The target was a lipoyl-binding domain-containing protein: MSIKAPMAGKIITVLVQEGEKVELNQPVLVLEAMKMENDIVAQQDGTVKNILVKEGQMVKAGEELAEIA

The starting nanobody, numbered sequentially along its chain, was: EVQLVESGGGVVQPGGSLRLSCAASGFSISMAFMYWYRQAAGIERELIASITKRGNTRYVDSVKGRFTISRDNSENTMYLQMNSLRAEDTGLYYCAARLVSGGGIIGGSSTYWGQGTLVTVSS

Predicted starting complex, target first:
């Protein structure tokens, strides 16, 4: 399952690592948009397959951020 | 009212140990993703350990094998056991809780922070 940016913004924090087991609703990333920090959460239990962004990176709406399997 | 209160910081010699506590009120930590951060002088606050609602833990490499995060839901308290302390572990240690509500990709999350507890490692 692909986690995509819901809006344009800046990746402030990456809260998980590749290979990490995650739970439904677990925060994966923090995205700053419009001066607000937004937790981007896992939509299912799974394992982080890839993290495709780094802290400080600007992203566009729809940009793939991570994969959960 | 949500509050997080850290305790257990102090002065310790290199190689020593400390146990930090993060007591929560106003919510049950069983519903939260819990985190420890530290901040050394002149450096941005860094995430060093996390524990999920189900008890899964993660550590950054610099503390792995030396620090242990745990939670006691019955005491509503999270802990950080710090062993084999080094001078570079000196800093202000914060706990944080992320409570996620709602079912969207952006959780309706709230992040709460403690005020920090100071750990000084010096000979």
């Amino acid at each position: 399952m692909s986690i995509k940016a819901p809006m344009a913004g800046k990746i402030i924090t990456v809260l998980v690592q590749e290979g990490e087991k995650v739970e439904l609703n677990q925060p994966v990333l923090v995205l700053e948009a419009m001066k607000m920090e937004n937790d981007i959460v896992a939509q299912q239990d799974g394992t982080v397959k890839n993290i495709l962004v780094k802290e400080g990176q600007m992203v566009k709406a729809g940009e793939e951020l991570a994969e959960i399997a | 009212e949500v509050q997080l209160v850290e305790s257990g910081g102090g002065v310790v010699q290199p190689g020593g140990s400390l146990r930090l506590s993060c007591a929560a009120s106003g919510f049950s930590i069983s519903m939260a993703f819990m985190y420890w951060y530290r901040q050394a002088a002149g450096i941005e606050r860094e995430l060093i350990a996390s524990i999920t609602k189900r008890g899964n833990t993660r550590y950054v490499d610099s503390v792995k094998g030396r620090f242990t995060i745990s939670r006691d839901n019955s005491e509503n308290t999270m802990y950080l056991q710090m062993n084999s302390l080094r001078a570079e572990d000196t800093g202000l240690y914060y706990c944080a809780a992320r409570l996620v509500s709602g079912g969207g990709i952006i959780g309706g999350s709230s992040t709460y922070w403690g005020q920090g507890t100071l750990v000084t490692v010096s000979s």

All structures and binding outcomes here came from computed models of the complex, and none was measured.

Round 1 tried K53R in the binder's CDR2, and with it in place, predicted binding stayed about level. Neither the starting nanobody nor the variant could be placed reliably on the target, so there were no contacts to compare. Exchanging one long, positive side chain for another left that problem unsolved, and Lys53 stayed.

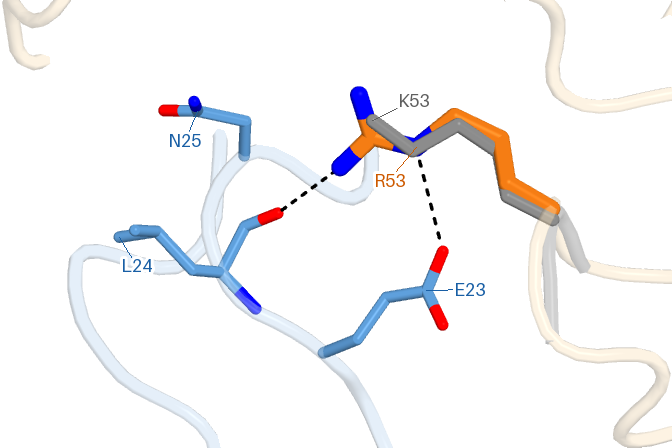
K53R beside target Glu23, Leu24 and Asn25, with the old side chain in gray, the new one in orange and target residues in blue. Only one of the repeated predictions is pictured each time, with dashes for its possible hydrogen bonds; only those that persist from model to model count as bonds in the text.

Round 2 combined I29F, R58G and G107A, one in each CDR, and the binding outlook was likely positive. The model now settled into a defined complex, in which binder Ala107 made a backbone-to-backbone hydrogen bond with Asp39 on a target strand. Binder Gly58 only grazed target Glu20, and Phe29 found no consistent partner.

Alanine is less flexible than glycine and may have helped CDR3 line up with that strand, while losing the bulky Arg58 may have made room for the target. No single mutation could be credited, and all three were carried forward as the best design so far.

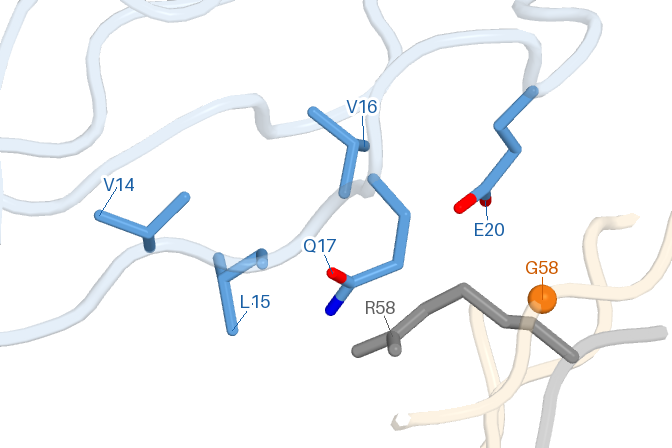
R58G with target Val14, Leu15, Val16, Gln17 and Glu20.

Round 3 made T57Y in CDR2, and one would have expected this variant to bind about as tightly as the best design so far. Binder Thr57 had been at the very edge of target Glu20's reach, and so was tyrosine. The larger ring found nothing new to lie against and was not kept.

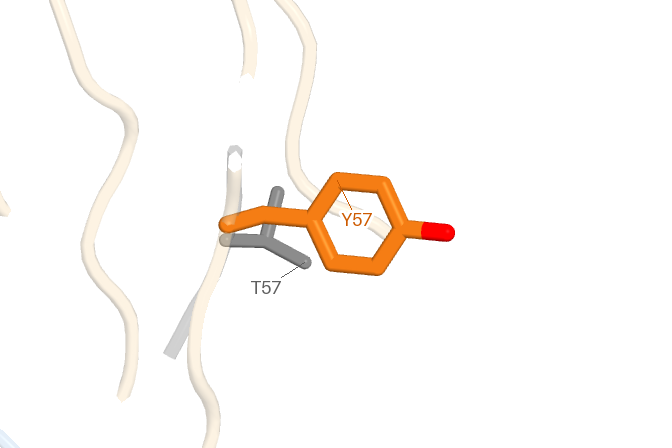
T57Y, with no target residue near enough to be drawn.

Round 4 put K53R into the updated design, where it had a roughly neutral influence on predicted binding. Binder Lys53 had only brushed target Glu23, whereas arginine formed a salt bridge with it and a hydrogen bond to the backbone of target Leu24. The contacts did not explain the lack of benefit, although exposed salt bridges often return little once the cost of shedding water is paid. Lys53 was retained.

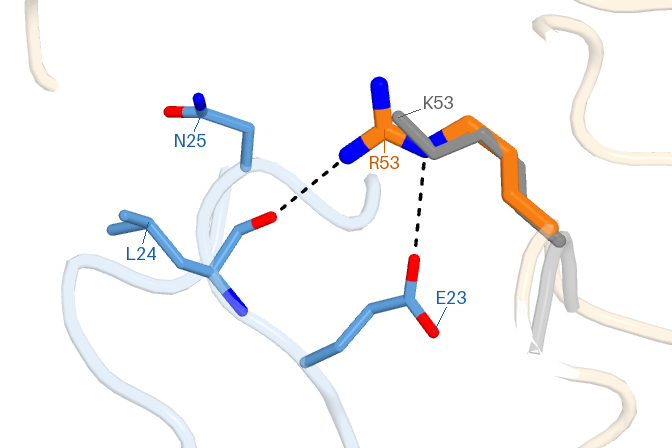
K53R near target Glu23, Leu24 and Asn25.

Round 5 paired F33I in CDR1 with R98H in CDR3. Bearing both, the binder was predicted to bind far less strongly, and it no longer had a dependable position on the target. Binder Phe33 had rested against the target loop residues Glu23, Gln26 and Pro27, while Arg98 had lain against target Leu15 and formed a salt bridge with Asp39.

Isoleucine lacks phenylalanine's broad, flat face, and histidine is shorter than arginine and mostly uncharged at neutral pH. Either loss could have been responsible, and both mutations were dropped.

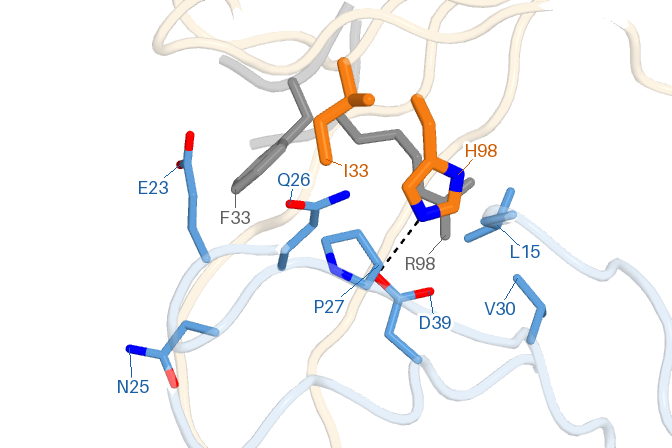
R98H and F33I among target Leu15, Glu23, Gln26, Pro27 and Asp39.

Round 6 introduced I105P and G108P into CDR3, and with the two prolines in place, modelled binding rose. Binder Pro105 preserved the backbone hydrogen bond to target Val41 and the contact with Gln43. It gave up isoleucine's contact with target Ile40, which binder Ile106 took over. Pro108 skimmed target Glu37, Asn38 and Asp39, where glycine had made no lasting contact.

Binder Ser109 also gained a backbone hydrogen bond with target Glu37, and Arg98 reached target Pro27. CDR3 now paired with the target strand at Glu37, Asp39 and Val41. Because proline restricts the backbone, one or both mutations plausibly held the loop in a shape suited to that pairing. Both were kept.

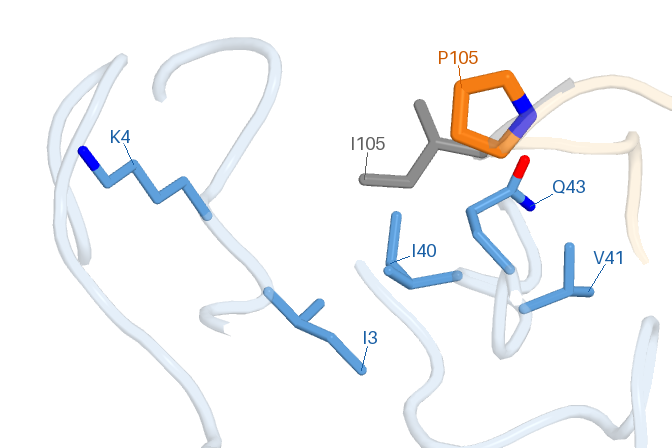
I105P alongside target Ile3, Lys4, Ile40, Val41 and Gln43.

Round 7 brought in K53H, I106K and A107R, and the variant was expected to bind far more weakly than the best design so far. Binder Ile106 had nestled among target Pro6, Asn38 and Ile40, but lysine touched only Pro6 and Met7. Arg107 kept the backbone bond to target Asp39, adding a hydrogen bond to Asn25 and contact with Val41. His53, like the lysine before it, hardly met target Glu23.

Elsewhere, binder Asn56 gained a hydrogen bond to Glu23, but Phe33 lost its packing there, Arg54 lost its backbone bond to the same residue, and Arg98 left target Pro27. Putting a charge into the largely nonpolar site of Ile106 was one plausible cause, though it was not tested alone. None of the three was kept.

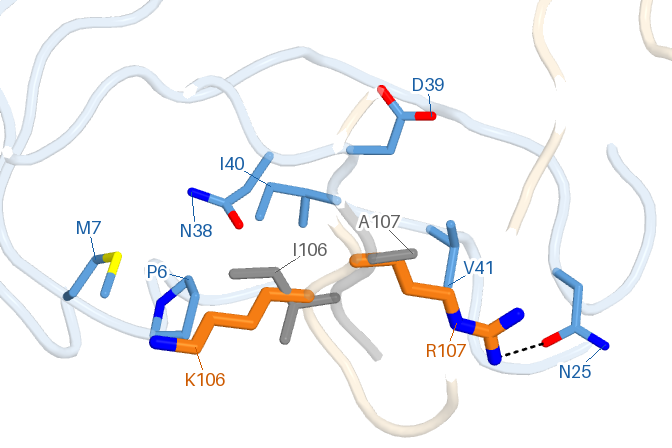
I106K and A107R with target Pro6, Met7, Asn25 and Asn38 through Val41.

Round 8 tested R98S, which strongly disfavored binding in the prediction and left no reliable bound arrangement. Binder Arg98 had done two jobs, lying against target Leu15 and Pro27 while pairing its charged tip with Asp39. Serine was presumably too short for the first and had no charge for the second. This also suggested that R98H could have contributed to the drop in round 5. Arg98 stayed.

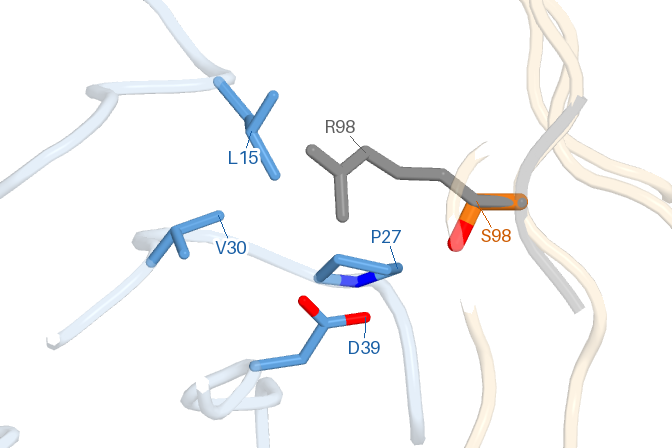
R98S laid onto the earlier design's pose, with target Leu15, Pro27, Val30 and Asp39.

Round 9 combined K53R, A107G and S109E, and the binder bearing them was predicted to hold the target much less strongly. Arg53 again reached target Glu23 and Leu24, and Gly107 retained the backbone bond to target Asp39.

Binder Ser109 had made hydrogen bonds to the backbone of target Glu37 and Asp39 and to the Asp39 side chain. Glutamate kept the main-chain pairing with Glu37 and lay against both residues, but lost the other bonds and brought its negative charge close to Glu37. That mismatch seemed the likeliest cause, though extra flexibility from Gly107 could have added to it. The set was discarded.

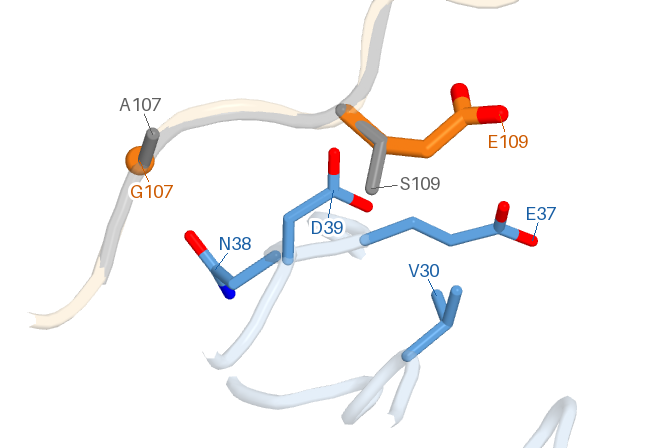
S109E and A107G facing target Val30, Glu37, Asn38 and Asp39.

Round 10 made T52S in CDR2, and with it, computed binding rose. Binder Ser52 kept threonine's hydrogen bond and packing with target Glu23 but no longer touched Gln26. No added contact accounted for the gain. Perhaps removing the methyl group let the hydroxyl sit more comfortably against this target loop. T52S joined the best design so far.

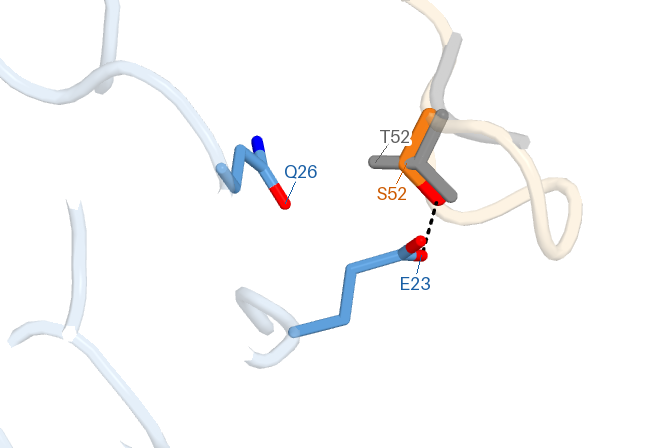
T52S next to target Glu23 and Gln26.

Round 11 paired Y59F with S109G, and the predicted binding outlook was strongly negative. Binder position 59 made only glancing contact with target Gln17, with or without its hydroxyl. Gly109, however, lost serine's whole hydrogen-bond network, including the backbone pairing with target Glu37, and binder Lys53 slipped off target Glu23.

Together with round 9, this pointed to a need for a small hydroxyl side chain at 109, although neither round changed that position alone. Both mutations were left behind.

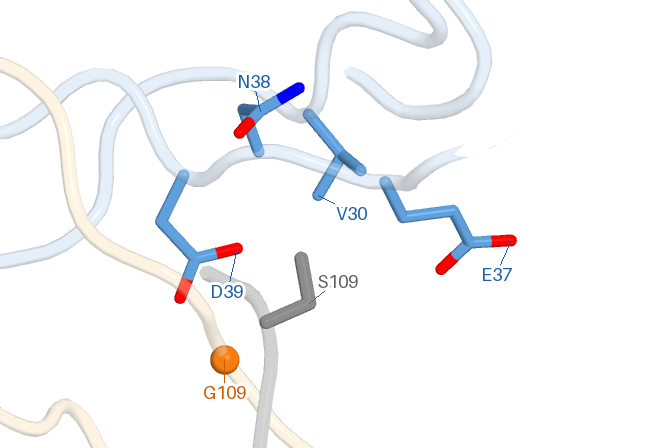
S109G opposite target Val30, Glu37, Asn38 and Asp39.

Round 12 revisited K53R, now next to Ser52, and one would have expected about the same binding as from the best design so far. Binder Lys53 already leaned on target Glu23, and arginine once more made the salt bridge and the bond to the Leu24 backbone. These extra polar contacts again brought no evident advantage, so lysine remained.

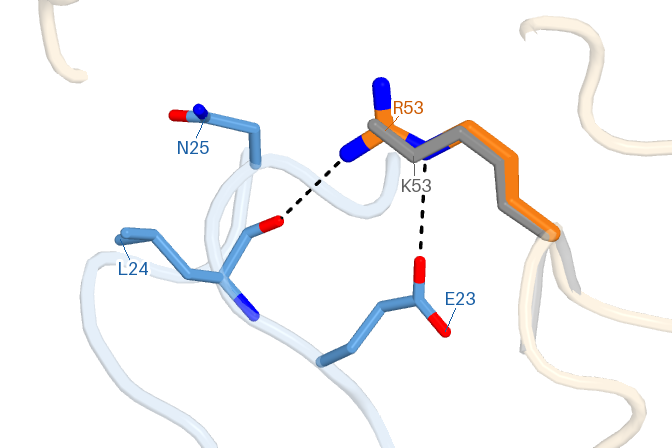
K53R shown with target Glu23, Leu24 and Asn25.

Round 13 placed S50V in CDR2 and G104S in CDR3, which together heavily disfavored modelled binding. The variant had no trustworthy docked structure. Binder Ser50 had hydrogen-bonded to target Glu20, which valine's nonpolar side chain could not do. Gly104 had used its backbone to bond with target Gln43, possibly in a conformation that serine would adopt less easily. The two effects could not be separated, and neither mutation was kept.

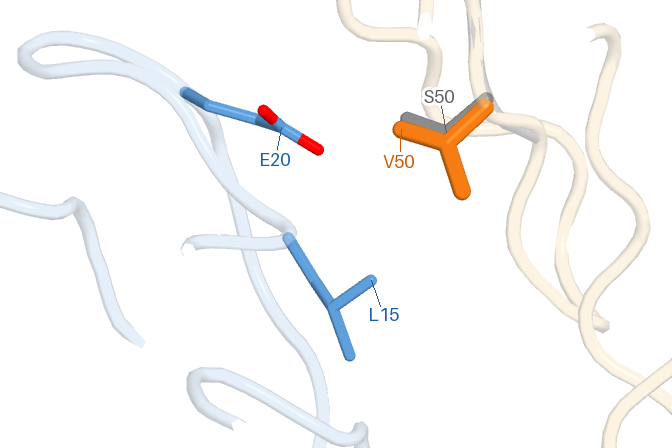
S50V laid onto the earlier design's pose, with target Leu15 and Glu20.

Round 14 tried T111A in CDR3, and bearing it, the binder was predicted to bind more strongly. Neither threonine nor alanine touched the target consistently, but nearby binder Ser109 gained a hydrogen bond to the backbone of target Asn38. The benefit was therefore probably indirect, with the smaller residue letting this end of the loop settle against the strand. T111A was carried forward.

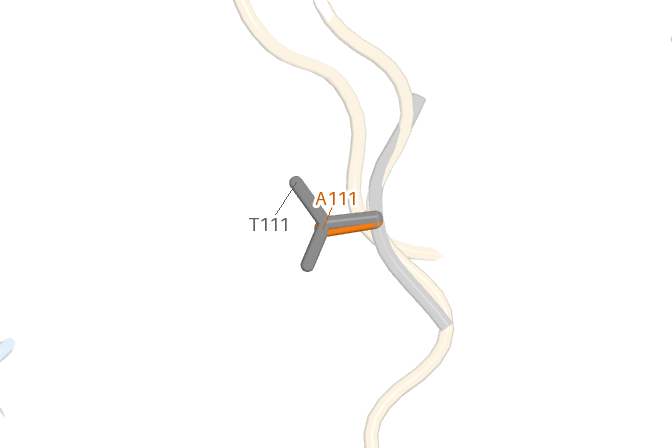
T111A, with no target residue close enough to appear.

Round 15 introduced S52R, I106Y and S110N, and with these in place, predicted binding fell sharply. Binder Arg52 traded serine's hydrogen bond to target Glu23 for a salt bridge with Glu20 and hydrogen bonds to Gln26 and the Lys21 backbone. Tyr106 kept target Asn38 and Ile40 while reaching Pro6 and Met7, and Asn110 lost serine's faint contact with target Asp39. Binder Arg54 also gained a salt bridge with Glu23.

Against those gains, binder Tyr35 came off target Leu15, Ser50 lost its bond to target Glu20, and Asn56 left target Lys21. The larger side chains may have made their contacts by displacing an interface that already fitted well. All three were rejected.

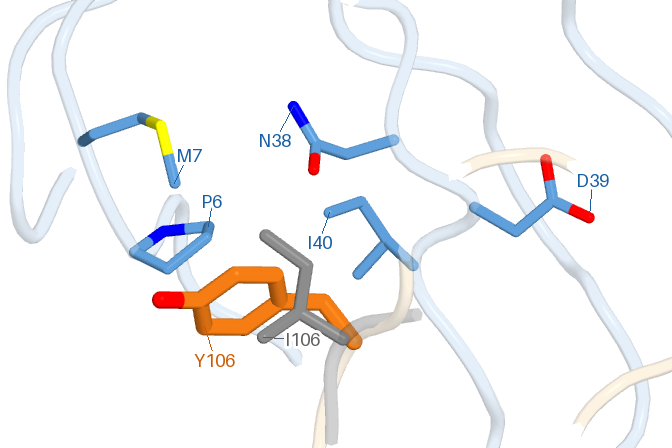
I106Y among target Pro6, Met7, Asn38, Asp39 and Ile40.

Round 16 tested P108K, for which the binding outlook was likely negative. Binder Pro108 had only skimmed target Glu37 through Asp39, and lysine found no stable partner despite the acidic residues nearby. Further away, binder Phe33, Val100 and Ile106 lost their contacts with target Asn25, Val41 and Ile40, respectively. This supported the idea that Pro108 worked by shaping CDR3, and it was retained.

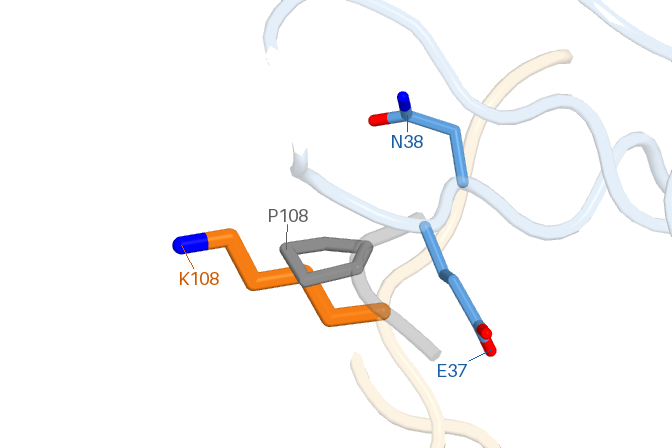
P108K beside target Glu37 and Asn38.

Round 17 made F33S, and one would have expected far weaker binding than from the best design so far. The ring of binder Phe33 had covered target Glu23, Asn25, Gln26 and Pro27, and without it the model found no convincing complex. Aromatic rings stack well against proline and flat amide groups. Neither serine here nor isoleucine in round 5 offered such a surface, which could explain both results. Phe33 stayed.

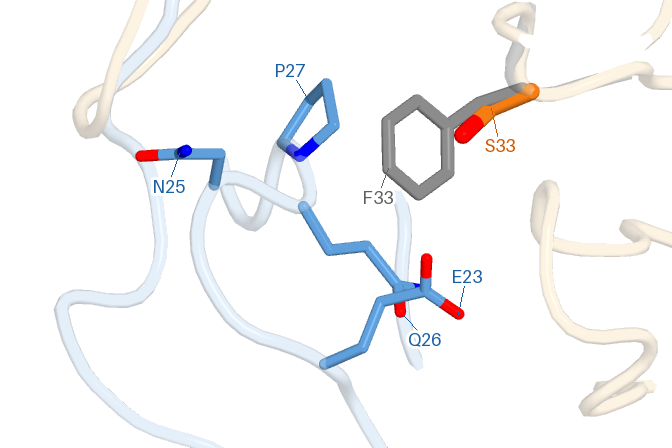
F33S laid onto the earlier design's pose, with target Glu23, Asn25, Gln26 and Pro27.

The best design overall carried I29F, T52S, R58G, I105P, G107A, G108P and T111A. It had a confidently modelled interface and was predicted to bind far better than the starting nanobody.

Its sequence was: EVQLVESGGGVVQPGGSLRLSCAASGFSFSMAFMYWYRQAAGIERELIASISKRGNTGYVDSVKGRFTISRDNSENTMYLQMNSLRAEDTGLYYCAARLVSGGGPIAPSSAYWGQGTLVTVSS

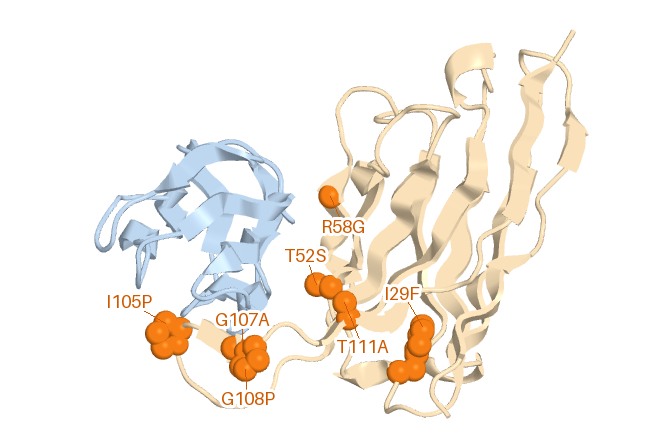
The whole final complex, with the target in pale blue, the binder in pale orange and side chains that differ from the start as orange spheres.

The predictions favored a CDR3 that ran along the target strand from Glu37 to Val41, pairing backbone to backbone through binder Pro105, Ala107 and Ser109. That arrangement did best with nonpolar Ile106 against target Ile40, a rigid proline at 108, a small hydroxyl at 109 and alanine at 111. The clearest anchors were the binder's aromatic Phe33, on the target loop from Glu23 to Pro27, and its long, positive Arg98, spanning target Leu15, Pro27 and Asp39. Binder Tyr35 and Leu47 added packing on target Leu15, as Val100 did on target Pro27 and Val41. In CDR2, small hydrogen-bonding side chains at 50 and 52 suited target Glu20 and Glu23, while lysine and arginine served about equally at 53.

The models argued most directly against shrinking Phe33 or Arg98 and against replacing Pro108. From combined mutations, and so less certainly, they also disfavored glutamate or glycine at 109, charge or extra bulk at 106, valine at 50 and arginine at 52. Predicted binding gained more from small changes that seemed to improve the fit of the loops than from long side chains that added contacts.